Q: What is the target, and where does the binder sit?

A: It is a polyketide cyclase from Parvularculaceae, or possibly one domain of it. The binder, a 63-residue minibinder, sits at a site formed by helices, strands and loops. Every structure and binding change here is a computational prediction, not an observation.

Q: The target sequence is: METLMTAPDIIHASLTVTRDYDFPPERVFAAWASAQAKRQWFGADSDGFEIEEYKLDFRPGGAERCHGRKPGGGTFTNDGVYHYIIENEKIVFTYYMTIDGAPYSVSMTIIELKPHGTGTRLTLTEDNAFLTGVDENAGRTEGWGWGLGRLDDALKEERLS

The starting binder is: MKLTSELMREIVFDAVELLLKSGAGPIFFPFLVYEAYEDLRANGYDVTYDEVRRVIKELLDNS

Predicted complex (target, then binder):
Amino acid sequence: METLMTAPDIIHASLTVTRDYDFPPERVFAAWASAQAKRQWFGADSDGFEIEEYKLDFRPGGAERCHGRKPGGGTFTNDGVYHYIIENEKIVFTYYMTIDGAPYSVSMTIIELKPHGTGTRLTLTEDNAFLTGVDENAGRTEGWGWGLGRLDDALKEERLS
Amino acid sequence: MKLTSELMREIVFDAVELLLKSGAGPIFFPFLVYEAYEDLRANGYDVTYDEVRRVIKELLDNS
């Protein structure tokens, strides 16, 4: 019997992250809708990770592009499309990631913003197809948790500066 | 070679901590964990993704 050892298994998994912000929904929404804001809280450069191209066309059918280099001299890409946007309430987008030109993951993400006291409750749900054969769902969940914390820091810095 | 969490922390920690302290954004987190995991495997260490992820999460929580 001949064994085919070509492609890793595709791992499908879902995640949910929730965070409460002491800012109204329109302030939280604006941080997702602005290329400048989103690059700052989500995609800031670092030693070894450099964004070489970032673009965001925040509208239904609009693209988001984040391409760059990583430690060790290779590349990464994150390419997305926005599908459904209800101002201050909902954002739905998909994105595709590569590492060194090889497929890494495909995702569909839903952002929901609801008033919560004088602030906002953000709920992020995401379905992932990991193309590496590795179940990275716990890591993706933790990455989003960190990211939503960086968003909170960015909102607080604007308030204080 | 099988790594303890403590030894794995030492091997990965300085590079990871430096990137985190330099202000690396969340977009890089999936790459950070995956690249660390793949590098350890490529160098012959018998680790799982979750073992590497837990070390990196611990570093994030303490930074």
């Amino acid at each position: 019997m001949e064994t085919l050892m070509t492609a890793p298994d595709i791992i499908h998994a879902s995640l949910t992250v929730t965070r409460d912000y002491d800012f109204p929904p329109e302030r939280v929404f604006a941080a997702w809708a602005s290329a400048q804001a989103k690059r700052q809280w989500f995609g800031a450069d670092s030693d070894g990770f450099e964004i070489e191209e970032y673009k965001l066309d925040f509208r239904p059918g609009g693209a988001e592009r984040c391409h760059g280099r990583k430690p060790g001299g290779g590349t990464f890409t994150n390419d997305g499309v926005y599908h459904y946007i209800i101002e201050n309430e909902k954002i739905v987008f998909t994105y595709y990631m590569t590492i060194d030109g090889a497929p890494y993951s495909v995702s569909m993400t839903i952002i929901e913003l609801k008033p919560h006291g004088t602030g906002t409750r953000l709920t992020l749900t995401e379905d992932n197809a990991f193309l590496t054969g590795v179940d990275e769902n716990a890591g993706r969940t933790e990455g989003w948790g960190w990211g939503l914390g960086r968003l909170d820091d960015a909102l607080k810095e604007e308030r204080l500066s | 070679m099988k790594l303890t969490s403590e030894l794995m922390r030492e091997i990965v920690f300085d590079a990871v901590e430096l990137l985190l302290k330099s202000g690396a954004g969340p977009i890089f987190f999936p790459f950070l964990v995956y690249e660390a995991y793949e590098d350890l495997r490529a160098n012959g260490y018998d680790v799982t993704y979750d073992e590497v992820r837990r070390v990196i999460k611990e570093l994030l929580d303490n930074s």

How do they meet?

A: The binder's second helix lies against target Phe42, Phe49, Phe76, Met97 and Trp146, while its third helix reaches target Val134 and Glu142. Each candidate is compared with its parent, the best design so far.

Q: What comes of mutating the binder's phenylalanine 29 to glutamine, proline 30 to leucine and tyrosine 49 to arginine?

A: Computed binding goes down. In the parent, Phe29 touches target Trp146, Pro30 target Met97, and Tyr49 target Val134. The candidate cannot be placed reliably, so blaming the lost aromatic rings is only an inference.

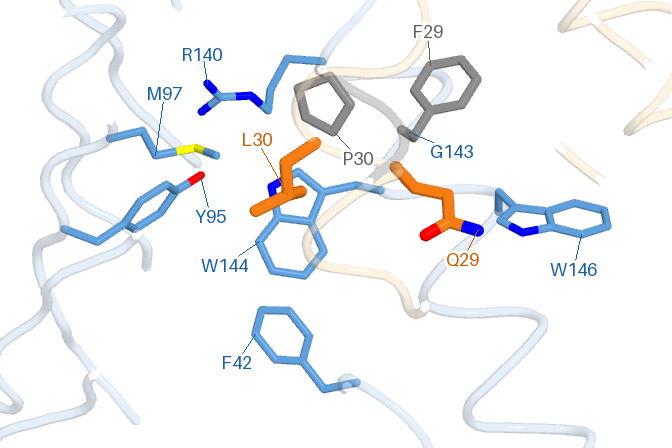
Proline 30 to leucine and phenylalanine 29 to glutamine near target Met97 and Trp146, with old side chains gray, new ones orange and target residues blue. Only one of the repeated predictions is pictured each time, with dashes for its possible hydrogen bonds; only those that persist from model to model count as bonds in the text.

Q: And alanine 24 to serine with glycine 25 to glutamate?

A: This pair sends computed binding down. The original loop residues make backbone hydrogen bonds to target Arg150 and Ala44, respectively. The new arrangement is uncertain, but the loop may need glycine's flexibility.

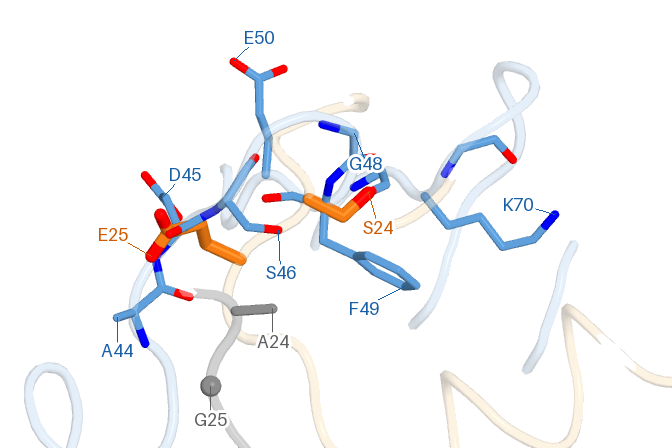
Glycine 25 to glutamate and alanine 24 to serine, overlaid on the parent's pose near target Ala44 and Asp45.

Q: What about glycine 25 to arginine, tyrosine 37 to leucine and tyrosine 49 to glutamine?

A: Computed binding goes down sharply, with no dependable pose. The loop again loses its glycine, and the binder gives up Tyr49's ring against target Val134, which Tyr37 only grazes. Their effects cannot be separated.

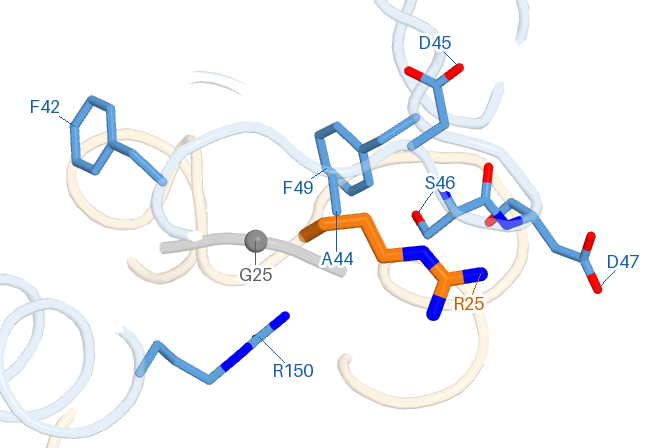
Glycine 25 to arginine, overlaid on the parent's pose near target Ala44 and Arg150.

Q: Leucine 20 to lysine and glutamate 35 to arginine?

A: Computed binding holds about level. Binder position 20 loses contact with target Trp146, and position 35 trades a salt bridge with target Lys70 for a hydrogen bond to target Pro71's backbone. The binder shifts, and contacts gained elsewhere may offset the losses.

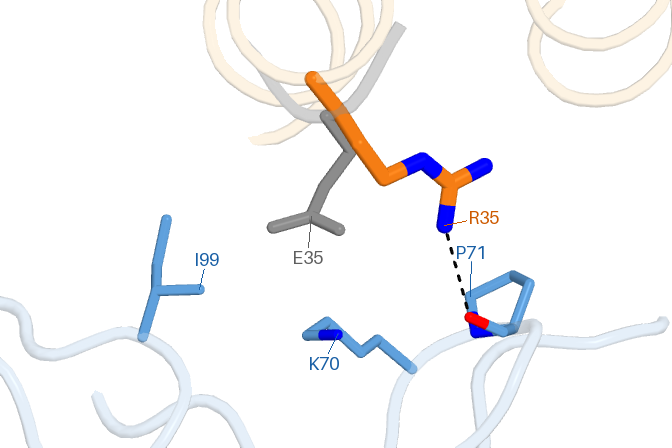
Glutamate 35 to arginine beside target Lys70 and Pro71.

Q: What does phenylalanine 29 to tryptophan do?

A: Computed binding goes up, and this candidate becomes the parent. Like phenylalanine, Trp29 rests against target Gly143 and Trp146, but it also hydrogen-bonds to target Gly139's backbone. Tryptophan's ring NH is a donor that phenylalanine lacks, which plausibly explains the gain.

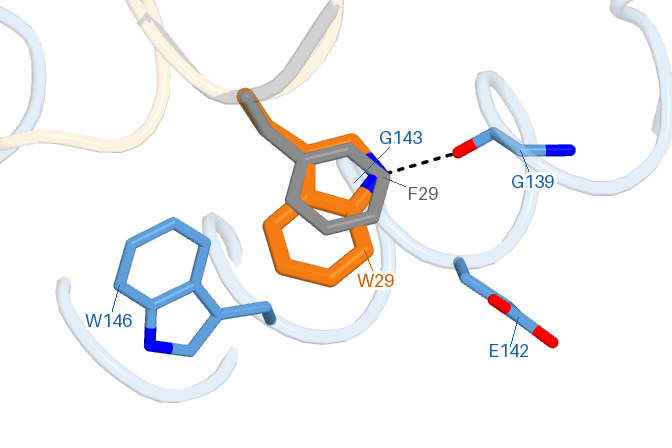
Phenylalanine 29 to tryptophan beside target Gly139, Gly143 and Trp146.

Q: How about alanine 15 to methionine, tyrosine 34 to histidine and lysine 57 to asparagine?

A: There is little change in computed binding. Binder position 15 has no lasting target contact either way. His34 keeps tyrosine's packing against target Ile99 and Tyr104 and hydrogen-bonds to target Glu136, while Asn57 hydrogen-bonds to target Glu142. Such bonds compete with water and may add little.

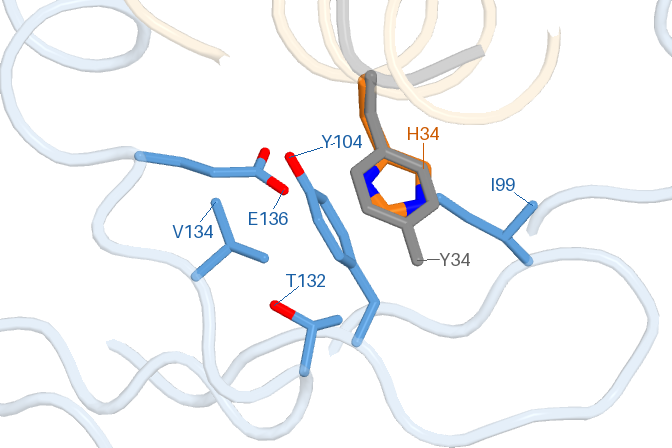
Tyrosine 34 to histidine among target Ile99, Tyr104 and Glu136.

Q: And tyrosine 34 to arginine?

A: Computed binding goes down. Arg34 still reaches target Ile99, Tyr104 and Thr132, and even forms a salt bridge with target Glu136. A flat ring probably suits this patch better than a flexible, charged chain.

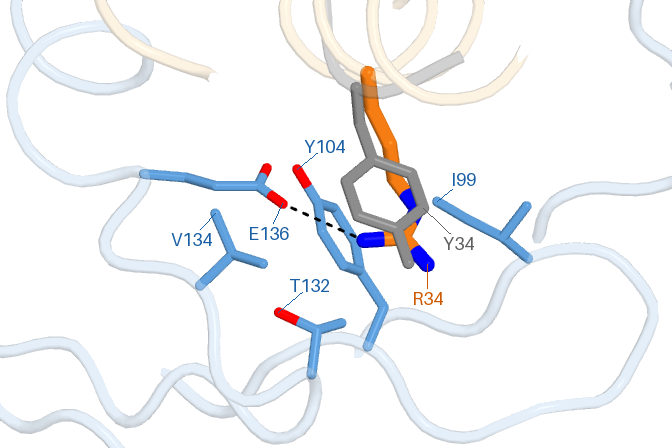
Tyrosine 34 to arginine among target Ile99, Tyr104 and Glu136.

Q: Glycine 23 to isoleucine, tyrosine 34 to glutamine and tyrosine 49 to leucine?

A: Together they take computed binding far down. The parent's Gly23 backbone hydrogen-bonds to target Arg150, and both tyrosines touch target Glu136. With no trustworthy pose, a stiffer loop and the missing rings are only possible causes.

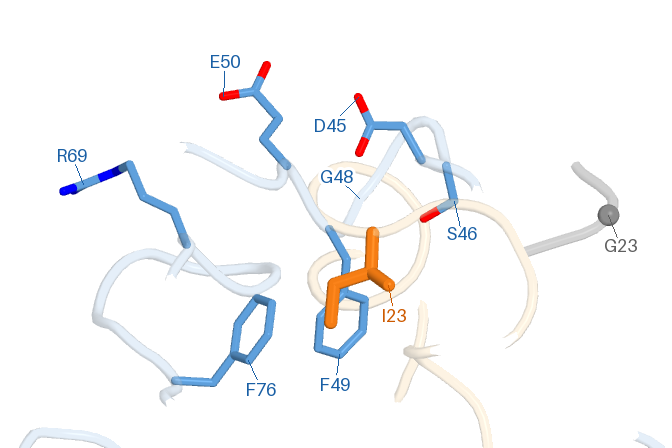
Glycine 23 to isoleucine, overlaid on the parent's pose near target Asp45, Ser46 and Phe49.

Q: What follows from serine 22 to leucine, proline 30 to phenylalanine and lysine 57 to tyrosine?

A: Computed binding stays much the same. Phe30 reaches beyond proline's contacts to target Phe42, Tyr95 and Trp144. Leu22 meets target Asp47, and Tyr57 hydrogen-bonds to the backbone of target Gly143, which binder Trp29 stops touching. The added contacts bring no clear net benefit.

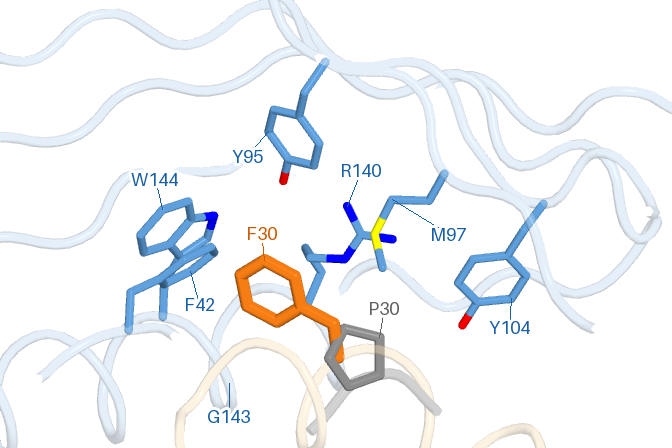
Proline 30 to phenylalanine among target Phe42, Tyr95, Met97 and Trp144.

Q: Alanine 24 to arginine with tyrosine 37 to tryptophan?

A: Computed binding goes down steeply. In the parent, Ala24's backbone bonds to target Arg150 and Tyr37 leans on target Val134. The bulkier replacements may not fit, though the candidate's placement is too uncertain to tell.

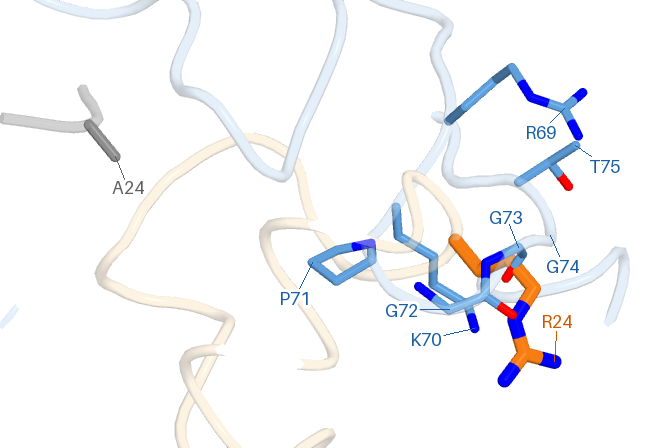
Alanine 24 to arginine, overlaid on the parent's pose near target Arg69, Lys70 and Pro71.

Q: What of leucine 18 to histidine, leucine 19 to phenylalanine and tyrosine 49 to glutamate?

A: Computed binding goes a long way down, and no reliable pose emerges. The parent's Leu18 has no stable contact, Leu19 touches target Phe49, and Tyr49 lies against target Glu136. A glutamate there might repel that acidic neighbour, but it is not tested alone.

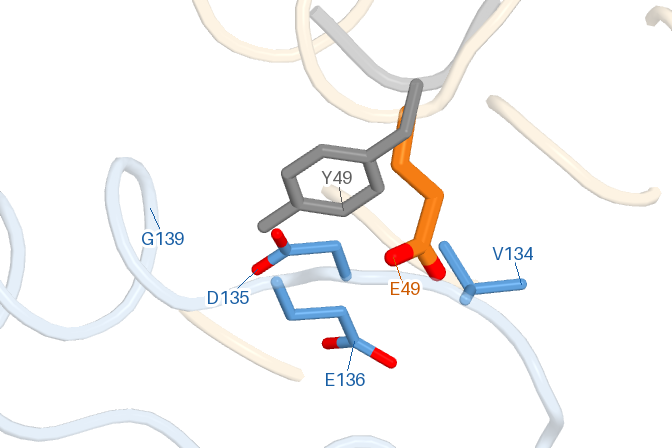
Tyrosine 49 to glutamate, overlaid on the parent's pose near target Val134, Asp135 and Glu136.

Q: Proline 26 to alanine, tryptophan 29 to phenylalanine and arginine 53 to isoleucine?

A: Computed binding is roughly unchanged. Ala26 keeps only target Phe42, Phe29 lacks the hydrogen bond to target Gly139, and Ile53 loses the salt bridge to target Glu142. Binder Lys57 takes over that bridge, perhaps compensating, though the contacts do not fully explain the result.

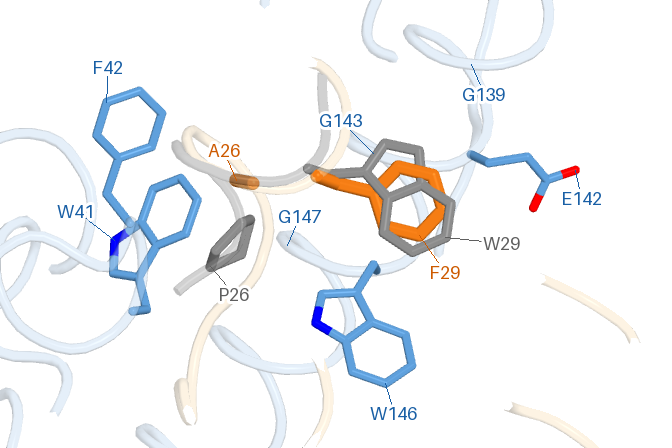
Proline 26 to alanine and tryptophan 29 to phenylalanine near target Phe42, Gly139 and Trp146.

Q: And phenylalanine 28 to glutamine with proline 30 to tryptophan?

A: Computed binding goes up greatly, making this the new parent. Trp30 gives up proline's backbone bond to target Tyr104 but adds packing against target Tyr95, Gly143 and Trp144, plus hydrogen bonds to the backbones of target Gly139 and Arg140. Gln28 leaves target Ile51 and Phe76, stays against Phe49, and bonds to target Gly43's backbone. Combining packing with backbone bonds probably helps, but neither mutation can take sole credit.

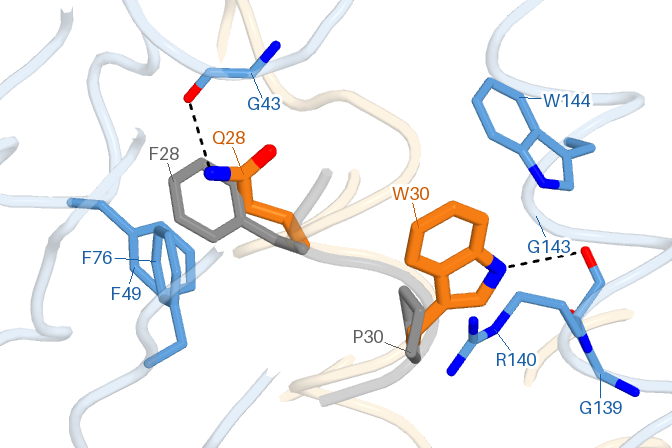
Proline 30 to tryptophan and phenylalanine 28 to glutamine near target Gly43, Phe49, Arg140 and Trp144.

Q: Glycine 23 to lysine, isoleucine 27 to valine and tryptophan 29 to tyrosine?

A: Computed binding goes up, so all three pass into the parent. Lys23 rests against target Arg150, whereas glycine only brushed the target. Val27 keeps target Phe42, Phe76 and Asn78 but drops Cys66, and Tyr29 retains tryptophan's packing. Binder Ser22 and Ala24 gain backbone hydrogen bonds to target Ser46 and Trp146, suggesting a better-seated loop.

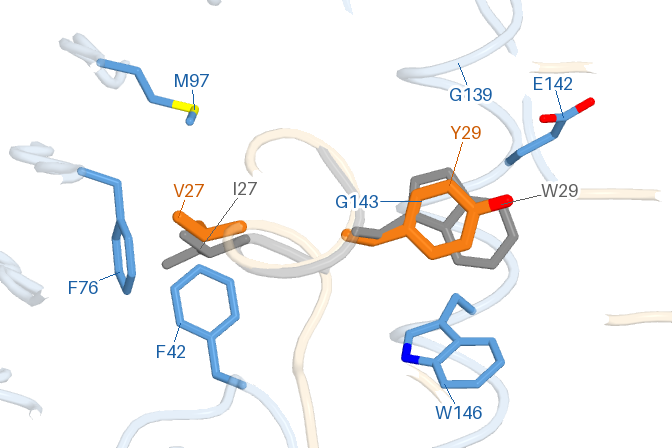
Isoleucine 27 to valine and tryptophan 29 to tyrosine near target Phe42, Phe76 and Trp146.

Q: How about alanine 24 to glutamate, leucine 32 to valine and tyrosine 37 to threonine?

A: Computed binding goes down heavily. The parent's residues meet target Trp146, Phe49 and Val134, respectively, while the candidate has no convincing placement. Glutamate may disturb the loop, and the beta-branched valine and threonine may weaken the second helix.

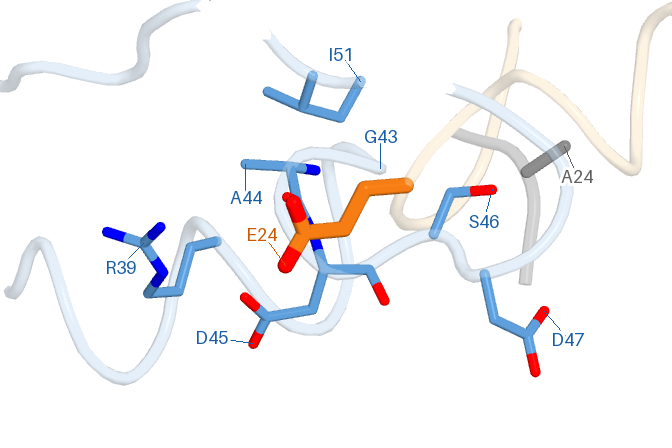
Alanine 24 to glutamate, overlaid on the parent's pose near target Asp45 and Asp47.

Q: And tyrosine 34 to phenylalanine?

A: Computed binding hardly moves, and the parent stays. Phe34 keeps the contacts with target Ile99, Tyr104, Thr132 and Glu136, although binder Asp14 loses a salt bridge to target Lys70. The ring seems to matter more than its hydroxyl.

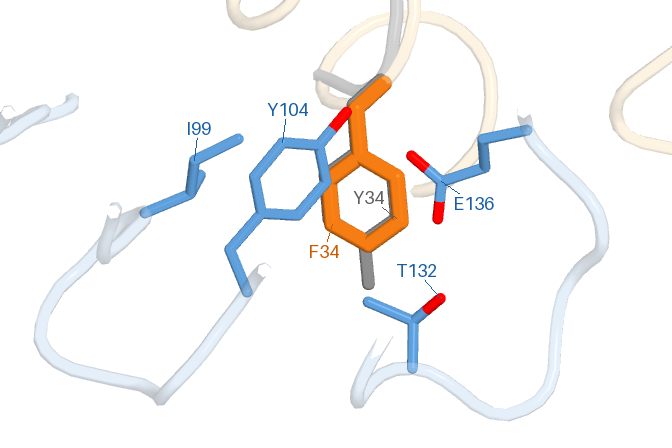
Tyrosine 34 to phenylalanine among target Ile99, Tyr104, Thr132 and Glu136.

Q: Which design is best overall?

A: The one carrying Lys23, Val27, Gln28, Tyr29 and Trp30. Its predicted binding is far better than the start's, and its interface is modelled with confidence.

Its sequence is: MKLTSELMREIVFDAVELLLKSKAGPVQYWFLVYEAYEDLRANGYDVTYDEVRRVIKELLDNS

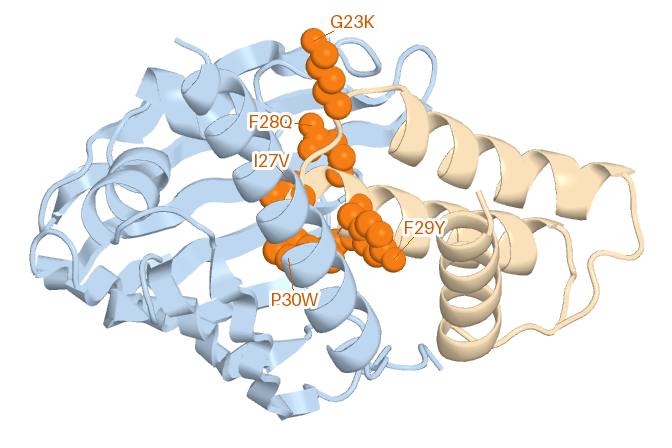
The whole final complex, with the target pale blue, the binder pale orange and side chains that differ from the start as orange spheres.

Q: What does this target want from a binder?

A: The predictions favor an interface carried by the second helix. They favor Trp30 against target Tyr95, Met97 and Trp144, paired with Gln28, both hydrogen-bonding to the target's backbone. Around these, they favor a compact hydrophobic residue at 27, an aromatic at 29 beside target Trp146, and a ring at 34 against target Ile99 and Tyr104. Binder Phe31 also packs broadly, though it is never varied.

They disfavor arginine at 34. Candidates that enlarge binder Ala24 or Gly25, or replace Tyr37 or Tyr49, all fare worse, although always with several mutations at once. The cautious reading is to keep those two loop residues small and both tyrosines in place.